Scientist: The target is a SnoaL-like domain-containing protein from Burkholderiales: MTAQPSSSSVTTDTLAAFSDAWNRHDIDALMSFMTPDCIFQTAAGPDACGARHVGTEAVRKAFAGAWQAVPDAQWVNGQHFVHGDFGTSQWTFTGTAADGSRIETDGIDVFTFRDGKIHLKNVFRKARPNLPAAK

The starting design is a 78-residue minibinder: SAPRREFERLVRQLAAALRANGFSDEAERQLLQILRRFFERARTDEERQYAIELMRRFVRYFRERAEEQRREGGRRGQ

Predicted starting complex, target first:
């Protein structure tokens, strides 16, 4: 019987904490989950994969950019799954656009993990028209 | 409907690919439940096609992973 080496693994609790950092708008907490060679592929962008950001500097700017675009952004009702080096989070993205209209759209993150951290965050978000402004 | 029939076809393909990757019945069920919920919450044909495309990507990913593991005698995923 061989003892398995203790290693840091991503769990659903890890993804829940990552989601909490997104909801707190805590960029340092967010980046602490990412590998040095992390990749973020956004929901929209000029390429088939959206916009692809590679490395901690580019990813940090892109993460913060999401909050700059929607200052009250939240990802609610998260459902997380982890199996080995693969994971996914399903959520509803909510917020207020610059024109006062409301955003409420389902999405999914597809993750790969390395060394107990997130290597790839690949985002798929449905194209739902914004809703009437909140009173 | 045609989108639902295609989605259900892909569910069967994904289930097979997950089992080839050593997913337990419970892990398979949990992942498929998430993806099914994402599809069922779609309200327009565009949203349904988006969910279907996501399913195709999952099927491809797990098939390639299983094929890679088979060629390399069970090498861990990357």
């Amino acid at each position: 019987m061989t003892a398995q080496p203790s290693s840091s693994s991503v769990t659903t609790d890890t993804l829940a904490a990552f989601s909490d950092a997104w909801n707190r708008h805590d960029i340092d907490a967010l980046m602490s989950f990412m590998t040095p060679d992390c990749i973020f592929q956004t929901a929209a962008g000029p390429d088939a994969c959206g916009a692809r950001h590679v490395g901690t500097e580019a990813v940090r700017k892109a993460f913060a950019g999401a909050w700059q675009a929607v200052p009250d952004a939240q990802w609610v009702n998260g459902q997380h799954f982890v199996h080995g080096d693969f994971g996914t989070s399903q959520w509803t993205f909510t917020g207020t656009a610059a024109d006062g209209s409301r955003i409420e759209t389902d999405g999914i993150d597809v993750f790969t993990f390395r060394d107990g951290k997130i290597h790839l965050k690949n985002v798929f978000r449905k194209a739902r028209p914004n809703l009437p402004a909140a009173k | 409907s045609a989108p639902r029939r295609e989605f259900e076809r892909l569910v069967r393909q994904l289930a097979a690919a997950l089992r080839a990757n050593g997913f337990s019945d419970e892990a398979e069920r949990q992942l498929l439940q998430i993806l099914r919920r994402f599809f069922e919450r779609a309200r327009t044909d565009e949203e349904r096609q988006y969910a279907i495309e996501l399913m195709r990507r999952f099927v491809r990913y797990f098939r390639e992973r299983a094929e890679e593991q088979r060629r390399e005698g069970g090498r861990r995923g990357q």

How does it sit?

Colleague: All structures and outcomes here are computed, so rankings reflect predictions rather than measured affinities. The binder lays its second and third helices across the target's strands. Binder Phe23, Leu31, Ile34, Phe58, Tyr61 and Phe62 gather around target Phe81 and Phe86, while binder Phe38, Tyr50 and Leu54 cover the region of target Ile108 and Phe124. Binder Arg41 and Arg65 form salt bridges with target Asp106 and Asp85. This is our template until a candidate outranks it.

Scientist: What does the replacement Ala27Ile do?

Colleague: Predicted affinity decreases sharply. The alanine, in helix 2, rests against target Phe81. The candidate cannot be placed reliably, so I can only infer that a beta-branched side chain fits this helical site poorly.

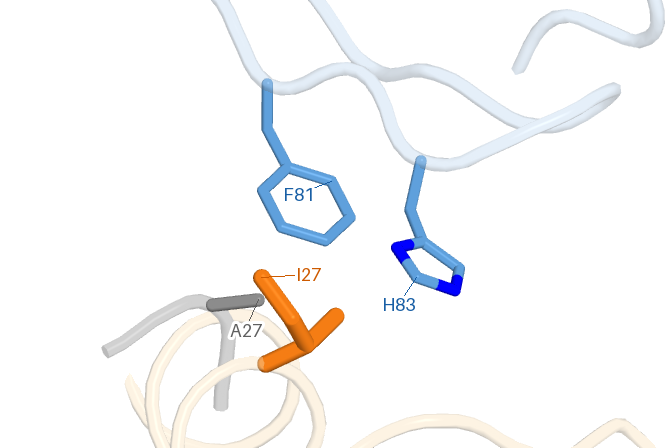
Ala27Ile beside target Phe81 and His83, with the old side chain gray, the new one orange and target residues blue. Dashes in these pictures mark polar contacts in a single prediction; a bond that most other predictions lack is treated as absent in the text.

Scientist: And Phe38Asn/Arg41Gln?

Colleague: That ranks lower. In helix 2, Phe38 covers target Asp106, Gly107, Ile108 and Lys126, and Arg41 pairs with that aspartate. The new arrangement is uncertain, but losing either the ring or the charge could matter.

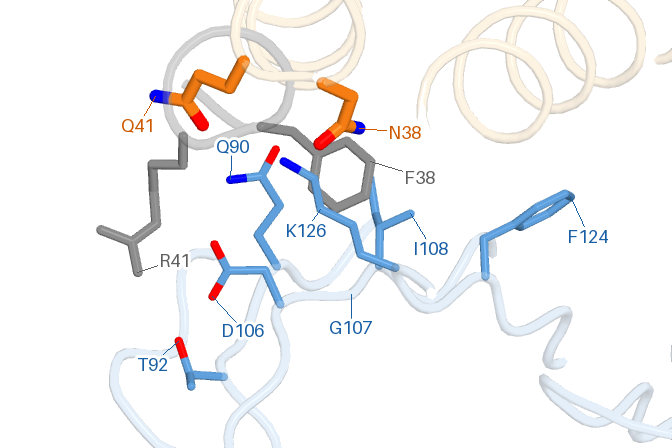
Phe38Asn/Arg41Gln near target Asp106, Ile108 and Lys126.

Scientist: What about Ala27Ile/Glu47Gln?

Colleague: It is predicted to bind far more weakly. Glu47, in helix 3, lies against target Lys126 in the template. The new contacts are unclear, but Ala27Ile causes a large loss even alone.

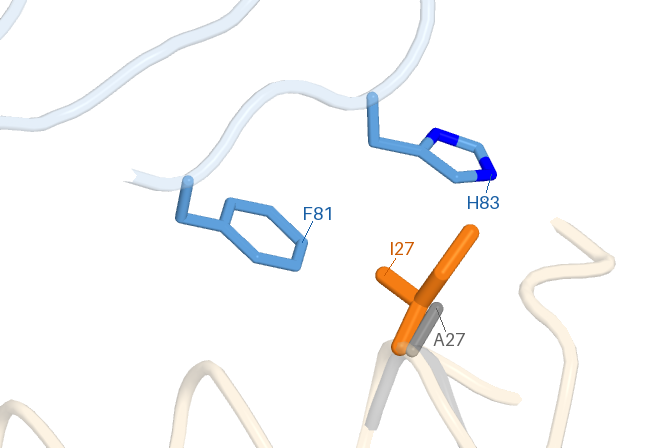
Ala27Ile, overlaid on the template's pose, with target Phe81 and His83.

Scientist: How does Leu31Trp fare?

Colleague: Predicted binding is reduced. This helix 2 leucine touches both Phe81 and Phe86 of the target. Tryptophan may be too bulky there, though no dependable pose shows it.

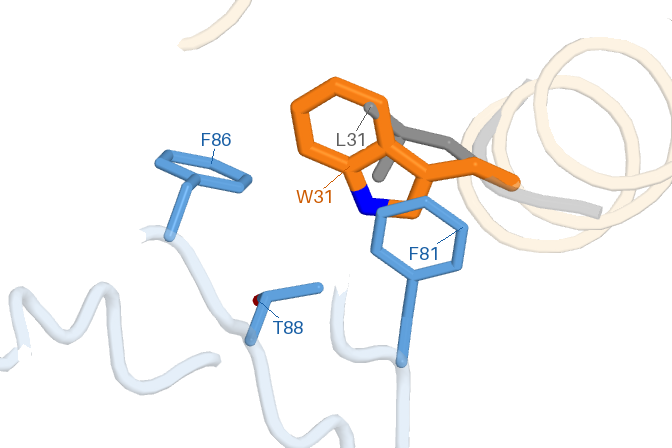
Leu31Trp, overlaid on the template's pose, with target Phe81, Phe86 and Thr88.

Scientist: Ile34Tyr/Arg65Tyr?

Colleague: It is far inferior by the score. Ile34, in helix 2, meets target Gln79, Phe81 and Gln90, and Arg65, in helix 3, pairs with target Asp85. Crowding or the missing salt bridge could be responsible, but the geometry is unresolved.

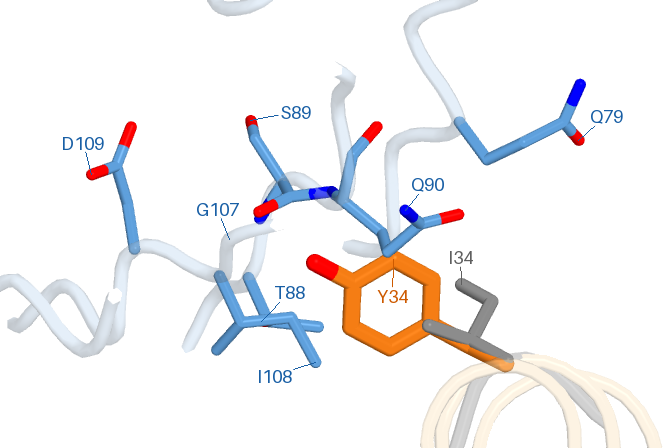
Ile34Tyr, overlaid on the template's pose, near target Gln79, Gln90 and Ile108.

Scientist: What happens with Gly22Gln?

Colleague: Predicted affinity decreases. This loop glycine only grazes target His83, and the glutamine's position is uncertain, so the contacts don't explain it.

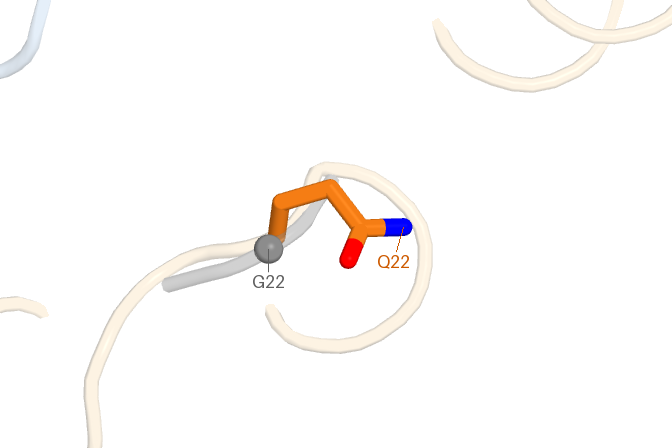
Gly22Gln, with no target residue near enough to draw.

Scientist: And Glu47Gln by itself?

Colleague: It ranks lower. Glutamine keeps roughly the shape of glutamate without its charge. The pose is doubtful, but I infer that attraction to target Lys126 is useful.

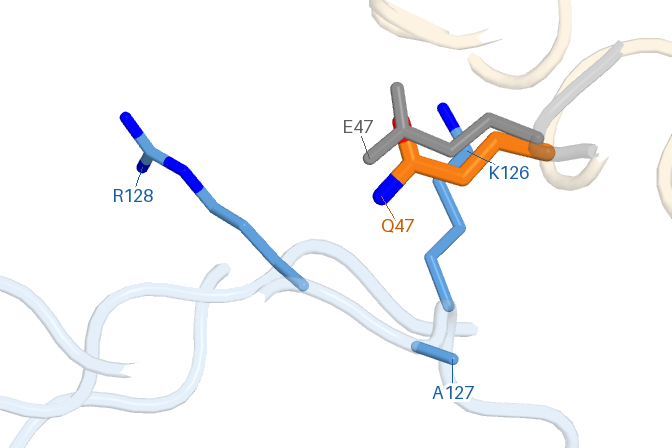
Glu47Gln, overlaid on the template's pose, with target Lys126, Ala127 and Arg128.

Scientist: What of Phe23Asn/Tyr50Asp?

Colleague: Predicted binding is greatly reduced. The binder's loop residue Phe23 contacts target Phe81 and His83. Tyr50, in helix 3, lies on target Phe124 and hydrogen-bonds to the backbone of target Arg125. The candidate has no trustworthy placement, but small polar groups probably cover these aromatic surfaces poorly.

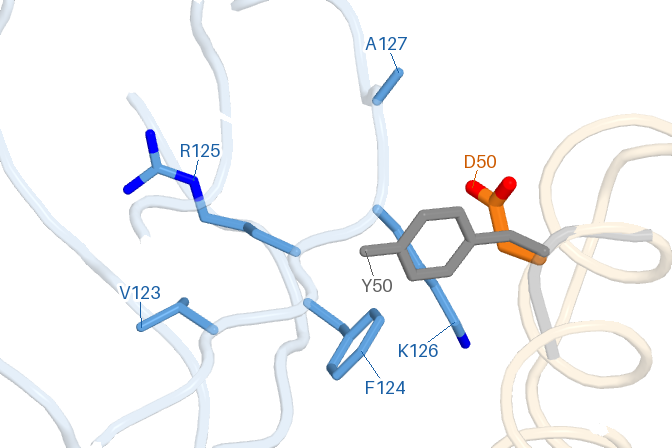
Tyr50Asp, overlaid on the template's pose, with target Phe124, Arg125 and Lys126.

Scientist: Tyr50Arg/Phe62Ile?

Colleague: That ranks far lower. Phe62, in helix 3, normally leans on target Phe86. Removing its ring may hurt, as may a positive charge near target Lys126. Without a settled pose, both are conjecture.

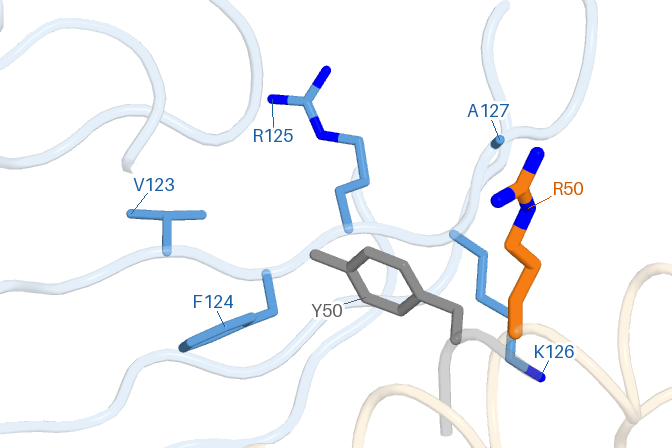
Tyr50Arg near target Phe124, Arg125 and Lys126.

Scientist: How about Ile34Arg/Tyr50Glu?

Colleague: It is predicted to bind more weakly. Both replacements put charges where the template touches aromatic rings, target Phe81 and Phe124. Burying charge is generally costly, though the new contacts are unknown.

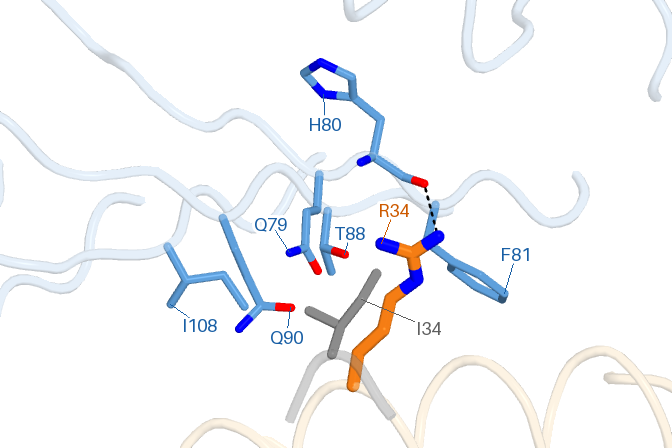
Ile34Arg near target Gln79, Phe81 and Gln90.

Scientist: And Glu53Asp/Arg57Tyr?

Colleague: Predicted affinity increases greatly, and this becomes the template. Both sit in helix 3, where neither version of residue 53 steadily contacts the target. Arg57 touches target Phe124; tyrosine keeps that contact, reaches target Val110 and hydrogen-bonds to target Asn122. A ring on this nonpolar patch plausibly helps, though the replacements aren't separated.

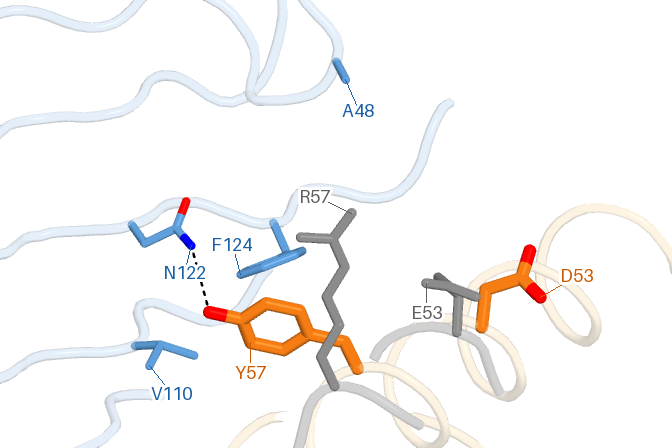
Glu53Asp/Arg57Tyr with target Val110, Asn122 and Phe124.

Scientist: What does Leu31Met/Arg37Asn give?

Colleague: A much lower rank. Methionine preserves the contacts with target Phe81 and Phe86. Arg37, also in helix 2, touches target Gln79 and hydrogen-bonds to target Gln90, while asparagine scarcely reaches either. That shortening may contribute, as may methionine's flexibility.

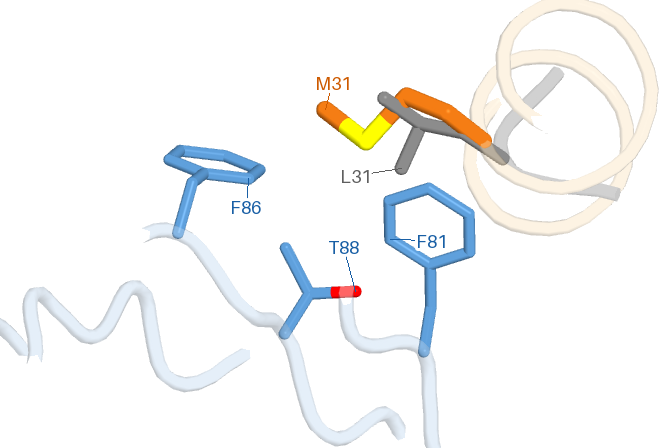
Leu31Met with target Phe81, Phe86 and Thr88.

Scientist: Leu35Ile/Tyr57Gln?

Colleague: It is predicted to bind much more weakly. Residue 35, in helix 2, loses its faint contact with target Ile108. Gln57 keeps target Phe124 but gives up Val110 and Asn122. Elsewhere, binder Leu31 leaves target Phe86, binder Arg37 trades packing for a hydrogen bond with target Gln79, and binder Arg43 nears the like-charged target Arg128. The cost may be spread across these shifts.

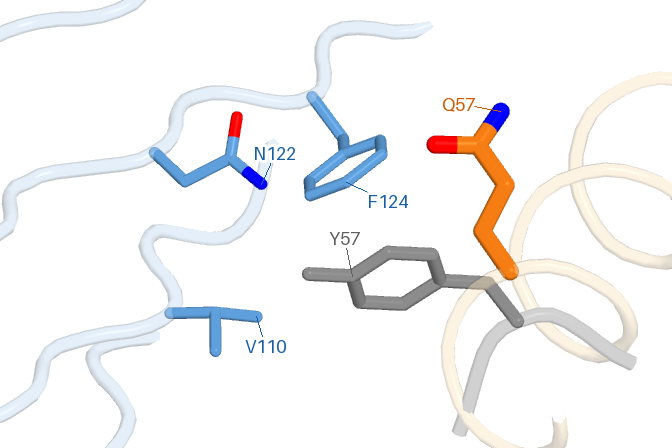
Tyr57Gln with target Val110, Asn122 and Phe124.

Scientist: How does Arg37Pro/Phe38Trp compare?

Colleague: By the score, it is far inferior. Proline loses target Gln79 and Gln90 and may distort helix 2. Tryptophan still touches target Gly107, Ile108 and Lys126, but loses Gln90, Asp106 and the backbone hydrogen bond to that lysine. Binder Arg41's salt bridge also disappears.

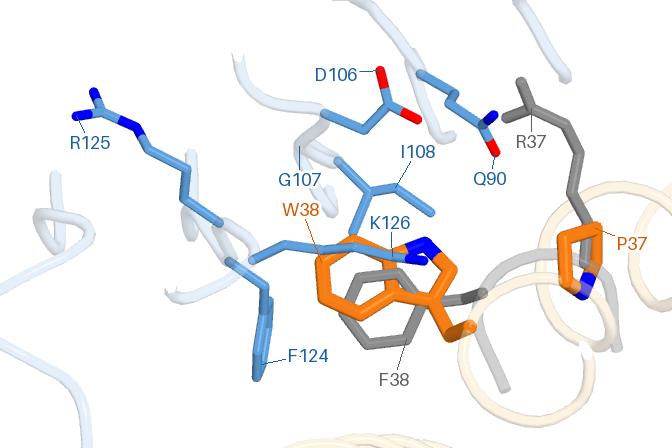
Arg37Pro/Phe38Trp, with the template overlaid on the new pose, near target Gln90, Asp106, Ile108 and Lys126.

Scientist: What about Ala42Ser?

Colleague: Predicted binding is improved, and serine joins the template. The loop alanine only brushes target Lys126, whereas serine hydrogen-bonds to it. A small polar partner for the lysine probably explains the gain.

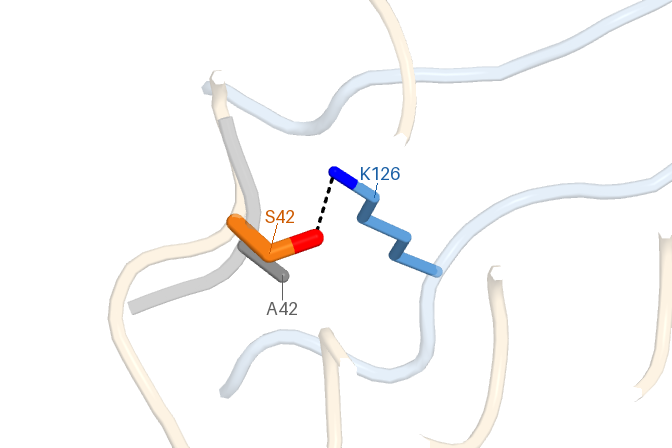
Ala42Ser beside target Lys126.

Scientist: And Tyr50Val/Phe58Leu?

Colleague: It ranks higher, so both carry forward. In helix 3, Val50 keeps target Phe124 and Lys126 but loses Arg125, including the hydrogen bond. Leu58 meets target Phe86 and Val110 as phenylalanine does. Binder Ala27 eases off target Phe81, and binder Ile34 and Arg37 lose their respective packing and hydrogen bond with target Gln90. These losses don't explain the gain, but smaller nonpolar side chains appear sufficient.

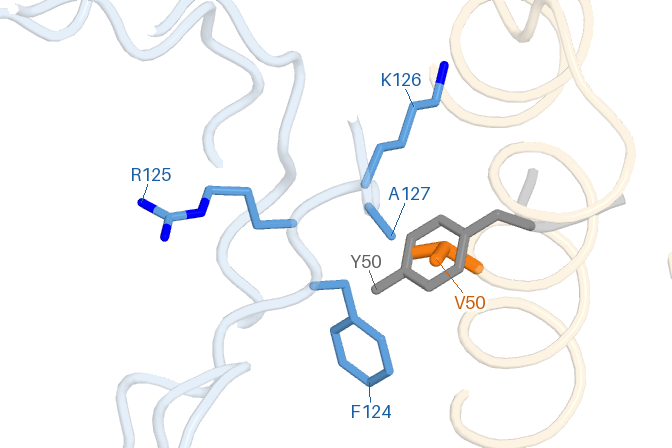
Tyr50Val with target Phe124, Arg125 and Lys126.

Scientist: Gly22His/Tyr57Asn?

Colleague: Predicted binding is essentially unchanged, and the template stays. Histidine, like glycine, only skims target His83. Tyr57, which in this template lacks its hydrogen bond, touches target Val110 and Phe124; asparagine keeps only the latter. The ring may be dispensable here, or the replacements may offset each other.

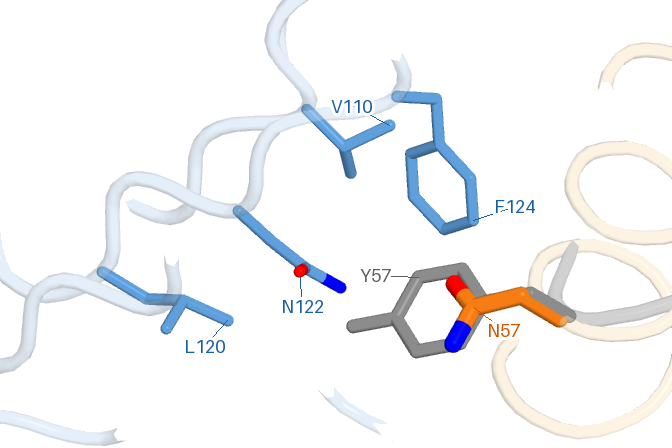
Tyr57Asn with target Val110, Asn122 and Phe124.

Scientist: What does Phe23Tyr/Ala27Lys do?

Colleague: It ranks about level and isn't carried forward. Tyrosine preserves the contacts with target Phe81 and His83. Lysine rests against both, which alanine now hardly reaches, and hydrogen-bonds to the backbone of target Val82. A long, flexible side chain apparently fits, without net benefit in this pairing.

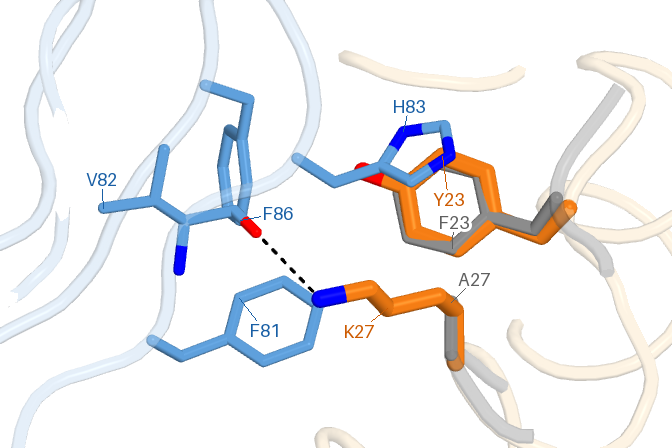
Phe23Tyr/Ala27Lys with target Phe81, Val82 and His83.

Scientist: Which design is best overall?

Colleague: The one carrying Ala42Ser/Tyr50Val/Glu53Asp/Arg57Tyr/Phe58Leu. It ranks far above the start, and its interface is confidently predicted.

Its sequence is: SAPRREFERLVRQLAAALRANGFSDEAERQLLQILRRFFERSRTDEERQVAIDLMRYLVRYFRERAEEQRREGGRRGQ

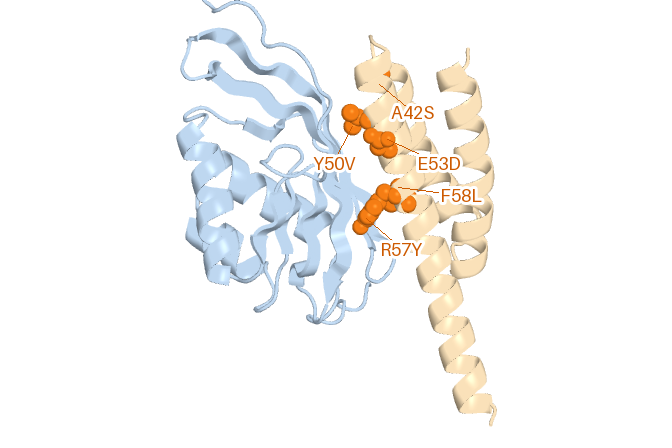
The final complex, with the target pale blue, the binder pale orange and side chains that differ from the start as orange spheres.

Scientist: So what does this target want from a binder?

Colleague: The predictions favor nonpolar coverage of its strands. Binder Phe23, Leu31 and Ile34 cover target Phe81; binder Leu58, Tyr61 and Phe62 cover target Phe86; and binder Phe38, Val50, Leu54 and Tyr57 span target Ile108, Val110 and Phe124. Binder positions 50 and 58 need not be aromatic, and the case for tyrosine at 57 depends on context.

Around that core, they favor polar partners: binder Ser42 and Glu47 for target Lys126, each supported by a single replacement, and, less certainly, binder Arg41 and Arg65 for target Asp106 and Asp85.

In the binder, they disfavor glutamine at 22 or 47, isoleucine at 27 and tryptophan at 31. Paired replacements also caution against charge at 34 or 50, small polar residues at 23 or 38, and proline in helix 2, though those effects aren't isolated.